Student: The target is rubrerythrin: MSSLKGTQTEKNLLTAFSGESQARNRYTYFASAAKKEGYVQISDIFTETANQEKEHAKRLFKFLEGGEVEIAAAFPAGVIGTTLENLYAAAEGEAYEWNEMYPEFAATARKEGFDAIAAVFEAIAVAEKQHDKRYKDLAANIEAGKVFKKDTPVTWRCRNCGYLHEGAEAPDMCPACAHEKAHFEVLGENW

The starting minibinder is: MKSRLRPLSPAERERFERQAPRTRAELAEVARAGASGEMPPAEARREMRIIRLFIRYLERRLAQ

Predicted starting complex, target first:
């Protein structure tokens, strides 16, 4: 593979690495805020997504050729809002990345002869699209008052101890472990 | 919503200005898919609601 030195793809890798790194950090701050607000599932989703952004950043970092690099970037700073505000801010950033940034970076990488890097940009965009969707879904649930209540009966799972409850609304307290409603989520069987 | 976010920078504003019409196009596509039966109508209504909330967020930020 040809050297990245002086290419637009080198600059784009630095931009993407910076973006993934700052998103990873911000999402851990948003996780803390969500937990304090009583949204334990959303807190864990922010933490999971932060770890995924760390992996994206690592993959991009490994293409760089060593030495000192200079990065100039602009990102949101100093504001941790309500969980609803944080979900919207995260969704906007993810939407930009999968709709605009990563497709453009992939096209540039191919034009410059870096097909492997282009494929990585495209693969990351697939993950970012799902991050975007999930953040928007969660924001909508908060807006509608449907984080702990659904229109029809569902199975609720206590994230703390695994207790299951059938009903339209999660219990105020888990009868098995005594943890509050904040710990309930709709049961999902992803196996 | 009581936002503590600072006004958008010029670069952020340009990005939001591109996202808003793209998001409106997505809304129209989901509406079309629901009307044709290509997407189950209940699913289309749910997706349209989510998209409208995000459009409202974008427009509110652009108005700052």
């Amino acid at each position: 593979m040809s050297s990245l030195k002086g290419t637009q793809t080198e600059k784009n890798l630095l931009t993407a690495f910076s973006g993934e790194s700052q998103a990873r950090n911000r999402y851990t701050y948003f996780a803390s805020a969500a937990k304090k607000e009583g949204y334990v599932q959303i807190s864990d989703i922010f933490t999971e997504t932060a770890n995924q952004e760390k992996e994206h950043a690592k993959r991009l970092f490994k293409f760089l050729e060593g030495g000192e690099v200079e990065i100039a970037a602009a990102f949101p700073a100093g504001v941790i809002g309500t969980t609803l505000e944080n979900l919207y801010a995260a969704a906007e950033g993810e939407a930009y990345e999968w709709n605009e940034m990563y497709p453009e970076f992939a096209a540039t990488a191919r034009k410059e002869g870096f097909d492997a890097i282009a494929a990585v940009f495209e693969a990351i965009a697939v993950a970012e699209k799902q991050h975007d969707k999930r953040y928007k879904d969660l924001a909508a649930n908060i807006e509608a008052g449907k984080v702990f209540k659904k229109d029809t009966p569902v199975t609720w799972r206590c994230r703390n101890c695994g207790y299951l409850h059938e009903g339209a609304e999660a219990p105020d307290m888990c009868p098995a472990c005594a943890h509050e409603k904040a710990h309930f989520e709709v049961l999902g069987e992803n196996w | 919503m009581k936002s503590r976010l600072r006004p958008l920078s010029p670069a952020e504003r340009e990005r939001f200005e591109r996202q808003a019409p793209r998001t409106r196009a997505e809304l129209a596509e989901v509406a079309r898919a629901g009307a044709s039966g290509e997407m189950p109508p209940a699913e289309a209504r749910r997706e349209m609601r989510i998209i409208r909330l995000f459009i409202r967020y974008l427009e509110r930020r652009l108005a700052q």

Tutor: Every structure and binding outcome here is a computed prediction, not a measurement.

Student: Does the mutant with M1H, R15Y and R49W hurt the binder's binding?

Tutor: Yes, predicted binding falls sharply, and the mutant has no reliable placement on the target. In the starting design, our reference, R15 forms a salt bridge with target E92 and rests against Y96, while M1 and R49 make little or no contact. Losing that charge pair is a plausible cause, though the bulky tryptophan could also interfere.

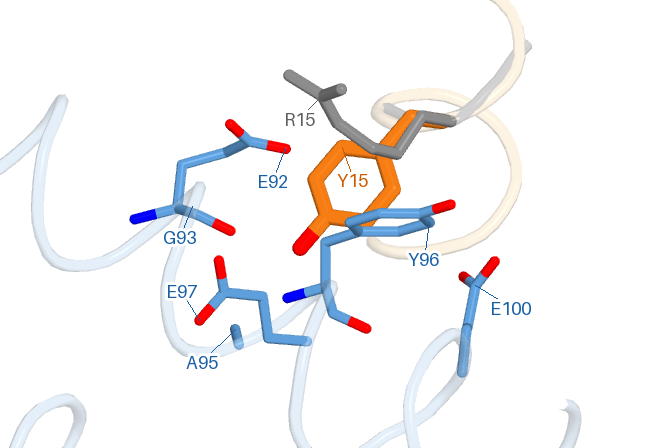
R15Y is laid onto the reference pose near target E92 and Y96, with the old side chain gray, the new one orange and target residues blue. Here and below, any dashes link polar atoms that lie close in one sampled model; the text goes by what most predictions agree on, which may be fewer bonds.

Student: What do R18Q and I50R do to the strength of the complex?

Tutor: They weaken it greatly in the prediction, leaving no dependable pose. In the reference, R18 pairs with target E100, and I50 lies against target K136, D137 and A140. Glutamine gives up the charge, while arginine puts a long, charged chain in a packing position. Either could be responsible.

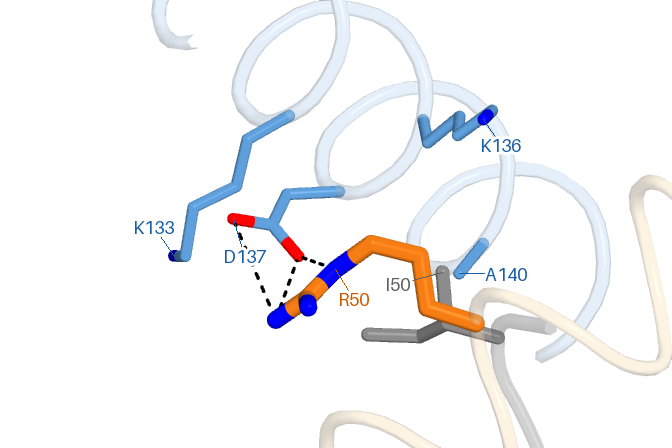
I50R is shown with target K133, K136, D137 and A140.

Student: Consider R22M with L53Q. Does the pair raise, lower, or preserve binding to the target?

Tutor: It lowers predicted binding steeply, and the bound arrangement becomes uncertain. Methionine cannot keep binder R22's salt bridge to target E100, and glutamine is more polar than the leucine that covers target A140 and E143. This mutant cannot separate the two effects.

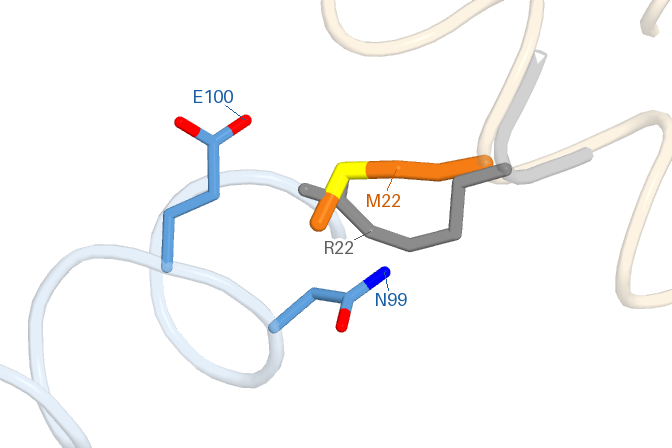
R22M is shown beside target N99 and E100.

Student: Categorise M1D with R46Y: affinity-enhancing, affinity-reducing, or affinity-neutral.

Tutor: Affinity-reducing, as modelled. Binder position 1 makes no lasting contact either way. R46Y removes a positive charge near target K133 and adds packing and a hydrogen bond with D137, which looks favorable. However, binder I50 loses contact with target A140, and binder L53 with target E143, so the local gain may cost packing further along the second helix.

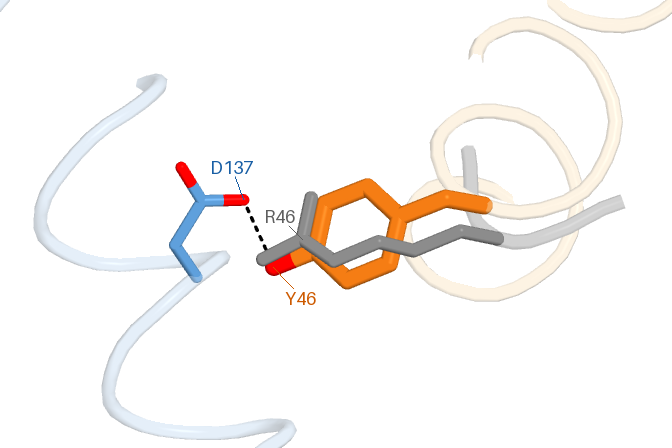
R46Y is shown next to target D137.

Student: Do Q19S and E47Y hurt binding?

Tutor: No, predicted binding is essentially unchanged, and the reference stays. Serine loses the glutamine's hydrogen bonds and packing with target E92, and binder R22 loses its packing against target E100. Meanwhile, E47Y removes a negative charge near target D137 and lays a ring against K133. The gains and losses may cancel, or each may be small.

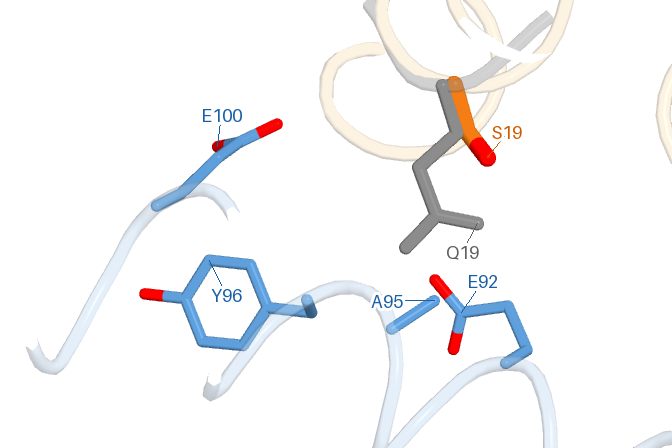
Q19S is shown with target E92, A95, Y96 and E100.

Student: What do S3T, L5F and A11R do to the strength of the complex?

Tutor: They are predicted to strengthen it, and this mutant becomes the reference. In the binder's opening loop, L5 reaches only target V79, whereas phenylalanine also covers E85 and A89. Threonine hydrogen-bonds to target E85, which serine only brushes, and the new R11 just grazes target A74. A better anchored loop is the likely explanation, though no mutation is tested alone.

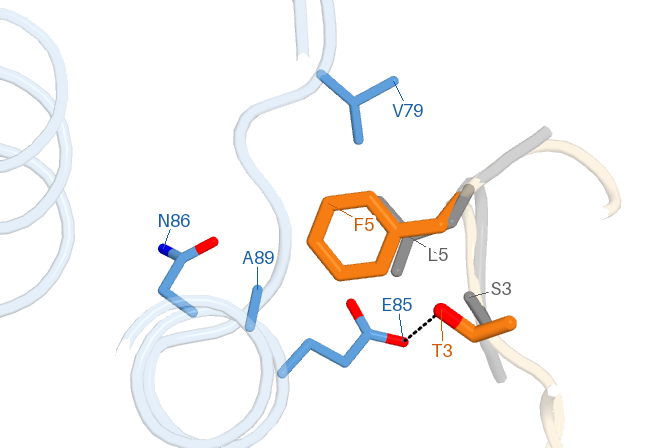
L5F and S3T are shown with target V79, E85, N86 and A89.

Student: Consider R15Y, R22H and Y57L. Do they raise, lower, or preserve binding?

Tutor: They lower expected binding drastically, with no trustworthy pose. In the reference, R15 and R22 pair with target E92 and E100, and binder Y57 leans on target Y88. Tyrosine and a mostly neutral histidine are poor substitutes for those charges, and leucine has no aromatic ring, so several supports may go at once.

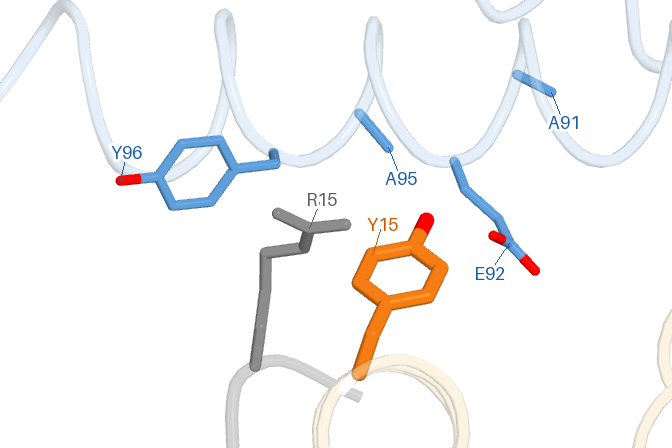
R15Y is shown among target A91, E92, A95 and Y96.

Student: Categorise T3S, Q19T and R22Y together: affinity-enhancing, affinity-reducing, or affinity-neutral.

Tutor: Affinity-reducing, by prediction. T3S gives up the hydrogen bond to target E85. Q19T trades packing and a bond to target E92's backbone for a bond to its side chain. R22Y still lies against target N99 and E100 but loses the salt bridge, suggesting that contact alone cannot replace charge. Binder E26 gains a salt bridge with target K136, but also approaches the negative D132.

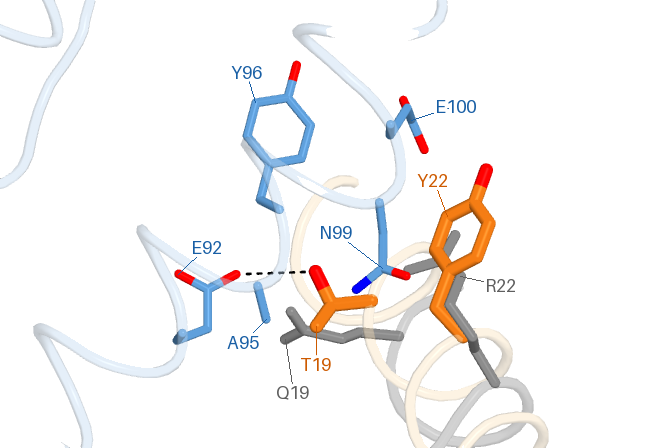
Q19T and R22Y are shown with target E92, A95, Y96, N99 and E100.

Student: Do R6P and L53F hurt binding?

Tutor: No, they help predicted binding, and both enter the reference. Binder F53 meets the same target residues as leucine, A140 and E143, perhaps covering them more fully. Proline lightly touches target V79, where arginine has no stable contact, and may stiffen the loop. The contacts change too little to explain the gain firmly.

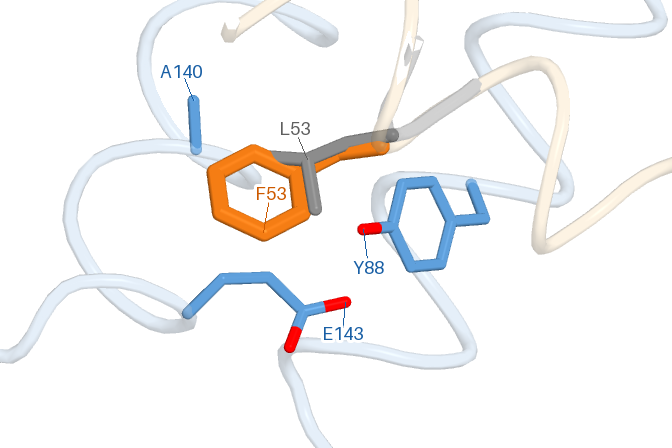
L53F is shown with target Y88, A140 and E143.

Student: What do R22N, F53Y and Y57L do to the strength of the complex?

Tutor: They weaken the modelled complex severely, and no clear pose emerges. Asparagine lacks the reach and charge that binder R22 offers target E100. F53Y adds a hydroxyl to the ring facing target A140 and E143, and Y57L removes the ring beside target Y88. Any of these could contribute.

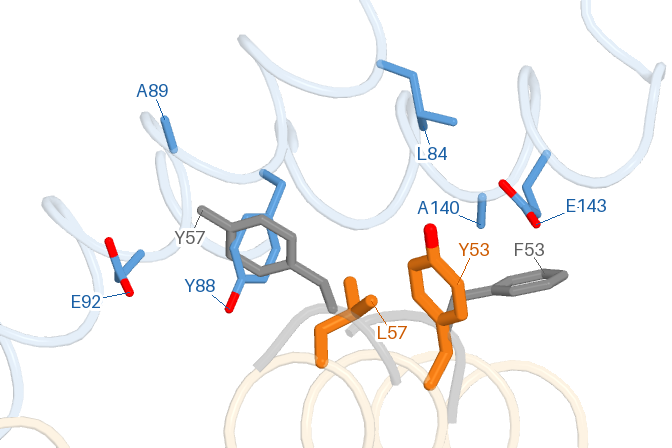
F53Y and Y57L are shown near target Y88, A140 and E143.

Student: Consider F5P with R15V. Does the pair raise, lower, or preserve binding?

Tutor: It lowers predicted binding by a wide margin, and the binder's position is unresolved. Proline removes the ring spanning target V79, E85 and A89. Valine cannot form a salt bridge with target E92 and is probably too short to reach Y96. The loop and first helix may both lose their hold.

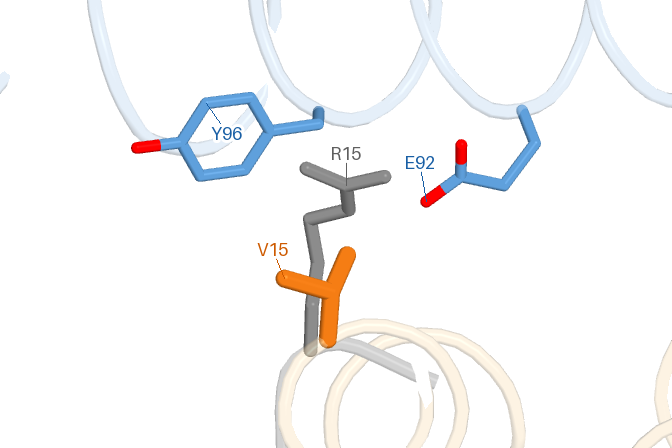
R15V is shown beside target E92 and Y96.

Student: How would you categorise R13K, R49M and I50V: affinity-enhancing, affinity-reducing, or affinity-neutral?

Tutor: Affinity-enhancing in the prediction, making this the new reference. Binder position 13 stays out of contact, and M49 just reaches target A140 and A144. V50 keeps isoleucine's packing with target K136 and A140 but leaves D137. Binder R46 now hydrogen-bonds to target N141 and no longer sits near the positive K133. The smaller valine and uncharged methionine may let the second helix settle more comfortably.

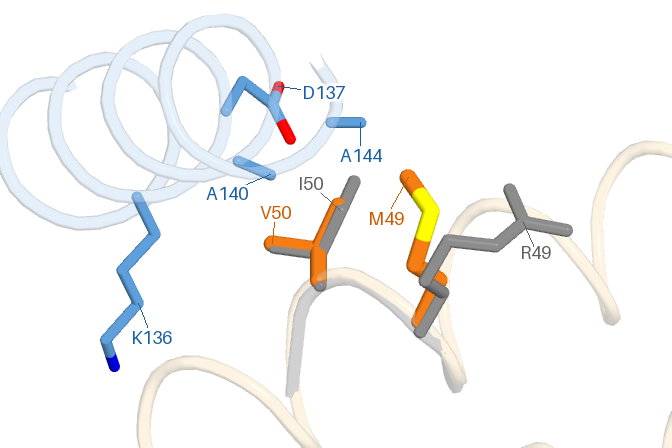
I50V and R49M are shown with target K136, D137, A140 and A144.

Student: Do R4N, S9N and E59L hurt binding?

Tutor: No, computed binding is about the same, so they are not kept. R4N loses a hydrogen bond to target I80's backbone but keeps its backbone bond to E85, adding another bond to E85 and packing against G81 and E85. That looks like an even trade. Binder M49 also settles against target A144, while binder positions 9 and 59 stay off the interface.

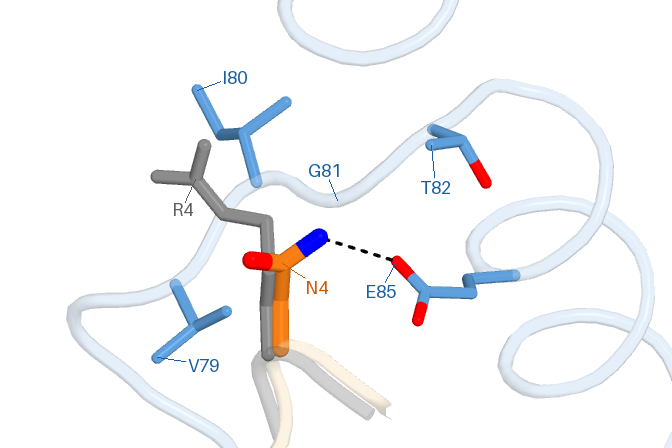
R4N is shown with target V79, I80, G81, T82 and E85.

Student: What do R4N, A20L and E59L do to the strength of the complex?

Tutor: Nothing notable is predicted, and the reference holds. Binder N4 again exchanges the bond to target I80 for one to E85. Binder positions 20 and 59 have no persistent contact before or after, so the added hydrophobic surface apparently finds no partner on the target.

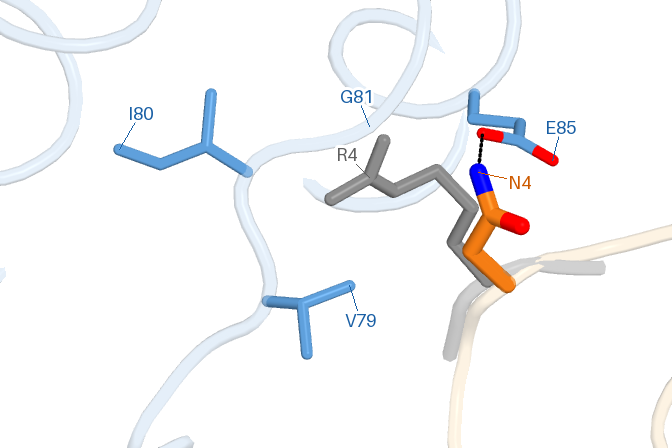
R4N is shown near target V79, I80, G81 and E85.

Student: Consider R4N with Q19T. Does the pair raise, lower, or preserve binding?

Tutor: It preserves predicted binding, and the reference is unchanged. Binder N4 again favors target E85 over I80. Threonine only skims target E92, losing glutamine's hydrogen bonds. Together with the earlier Q19S mutant, this suggests those bonds are dispensable, although the accompanying mutations could compensate.

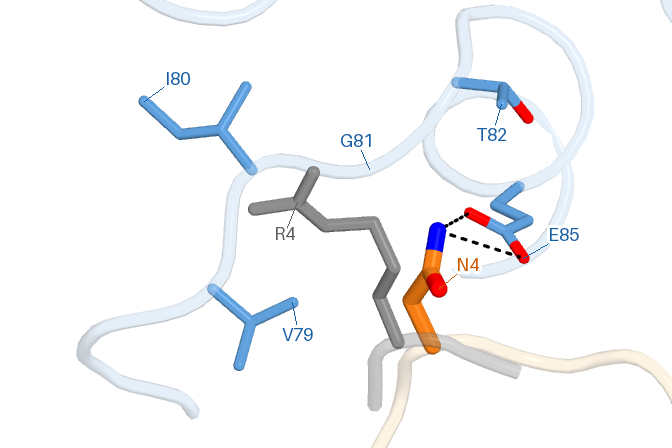
R4N is shown alongside target V79, I80, G81, T82 and E85.

Student: Categorise P6V, F53V and F54Y: affinity-enhancing, affinity-reducing, or affinity-neutral.

Tutor: Affinity-reducing, as computed. Binder F54 nestles among target Y88, A91, E92 and K136, but tyrosine keeps only Y88 and K136, perhaps because its hydroxyl fits poorly. F53V exchanges target A140 for Y88 while keeping E143. Binder V6 brushes target V79 as proline does, yet neighboring F5 loses target V79 and A89. Binder Q19 also loses its bond to target E92's backbone, so the disturbance appears widespread.

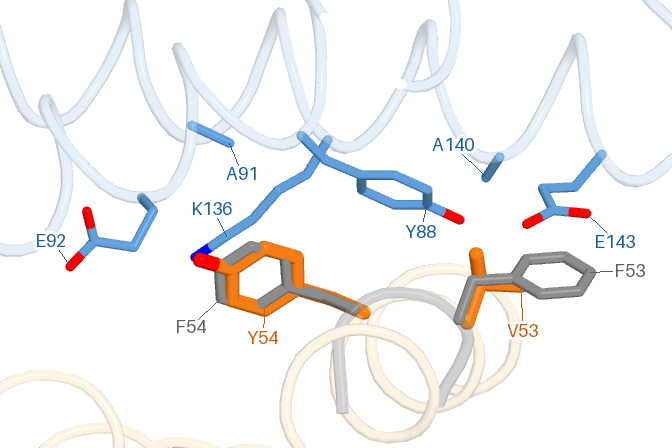
F54Y and F53V are shown with target Y88, A91, E92, K136, A140 and E143.

Student: Do F16R, R18I and F54D hurt binding?

Tutor: Yes, predicted binding suffers badly, with no convincing pose. In the reference, F16 rests on target E92, and binder R18 pairs with target E100. Besides altering both, this mutant replaces F54's well-packed ring with a small negative group that would sit near target E92. That seems especially unfavorable, but its effect is not isolated.

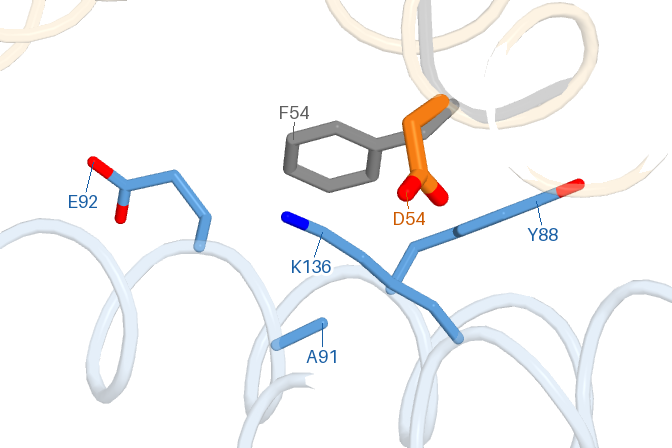
F54D is laid onto the reference pose among target Y88, A91, E92 and K136.

Student: What do Q19Y, M49I and Y57I do to the strength of the complex?

Tutor: They are expected to weaken it greatly, and the binder cannot be placed with confidence. Tyrosine may be too bulky for glutamine's place against target E92, and Y57I removes the aromatic partner of target Y88. Binder M49 makes only glancing contact with target A140 and A144, so it is a less obvious suspect.

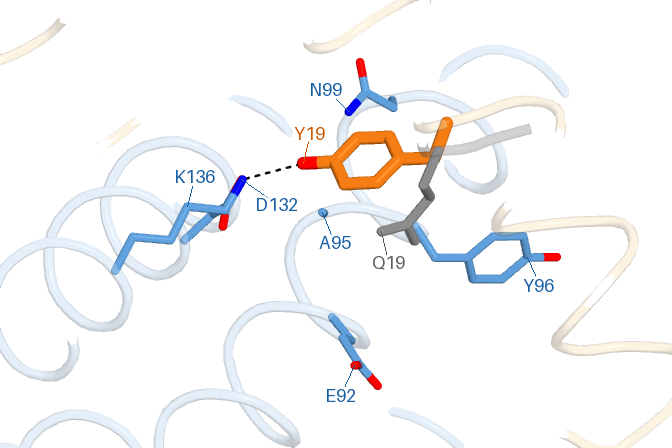
Q19Y is shown with target E92, A95, Y96, N99, D132 and K136.

Student: Which design comes out best overall?

Tutor: The reference carrying S3T, L5F, R6P, A11R, R13K, R49M, I50V and L53F. It is predicted to bind far better than the start, with a confidently modelled interface.

Its sequence is: MKTRFPPLSPREKERFERQAPRTRAELAEVARAGASGEMPPAEARREMMVIRFFIRYLERRLAQ

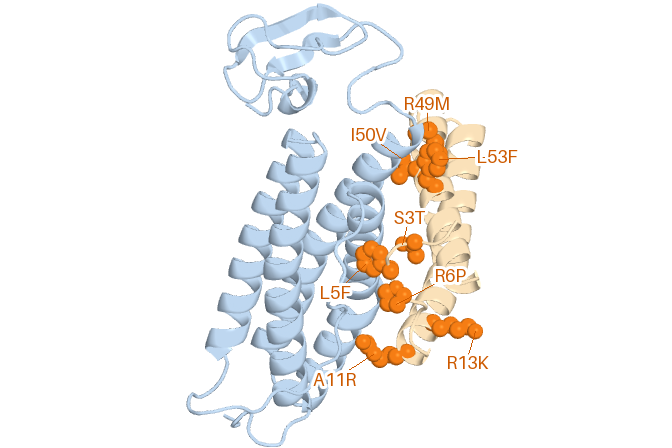
The whole final complex is shown with the target pale blue, the binder pale orange and the side chains that differ from the start as orange spheres.

Student: What does this target want from a binder?

Tutor: On the binder's first helix, the predictions favor long, positive side chains: R15 facing target E92, and R18 and R22 facing target E100. Binder F16 and Q19 add contact with target E92, though position 19 can tolerate smaller polar residues.

On the second helix, they favor aromatic packing: F54 among target Y88, A91, E92 and K136, F53 over target A140 and E143, and Y57 against target Y88. A compact V50 fits alongside, and binder R46 and R56 make polar links to target N141 and E143. In the loop, they favor F5's broad ring over target V79, E85 and A89, with binder T3 and R4 hydrogen-bonding to target E85.

They argue against neutralising R15, R18 or R22, shrinking the interface rings, or making binder positions 50, 53 and 54 more polar. Since every mutant combines mutations, these preferences remain inferences from the overall pattern.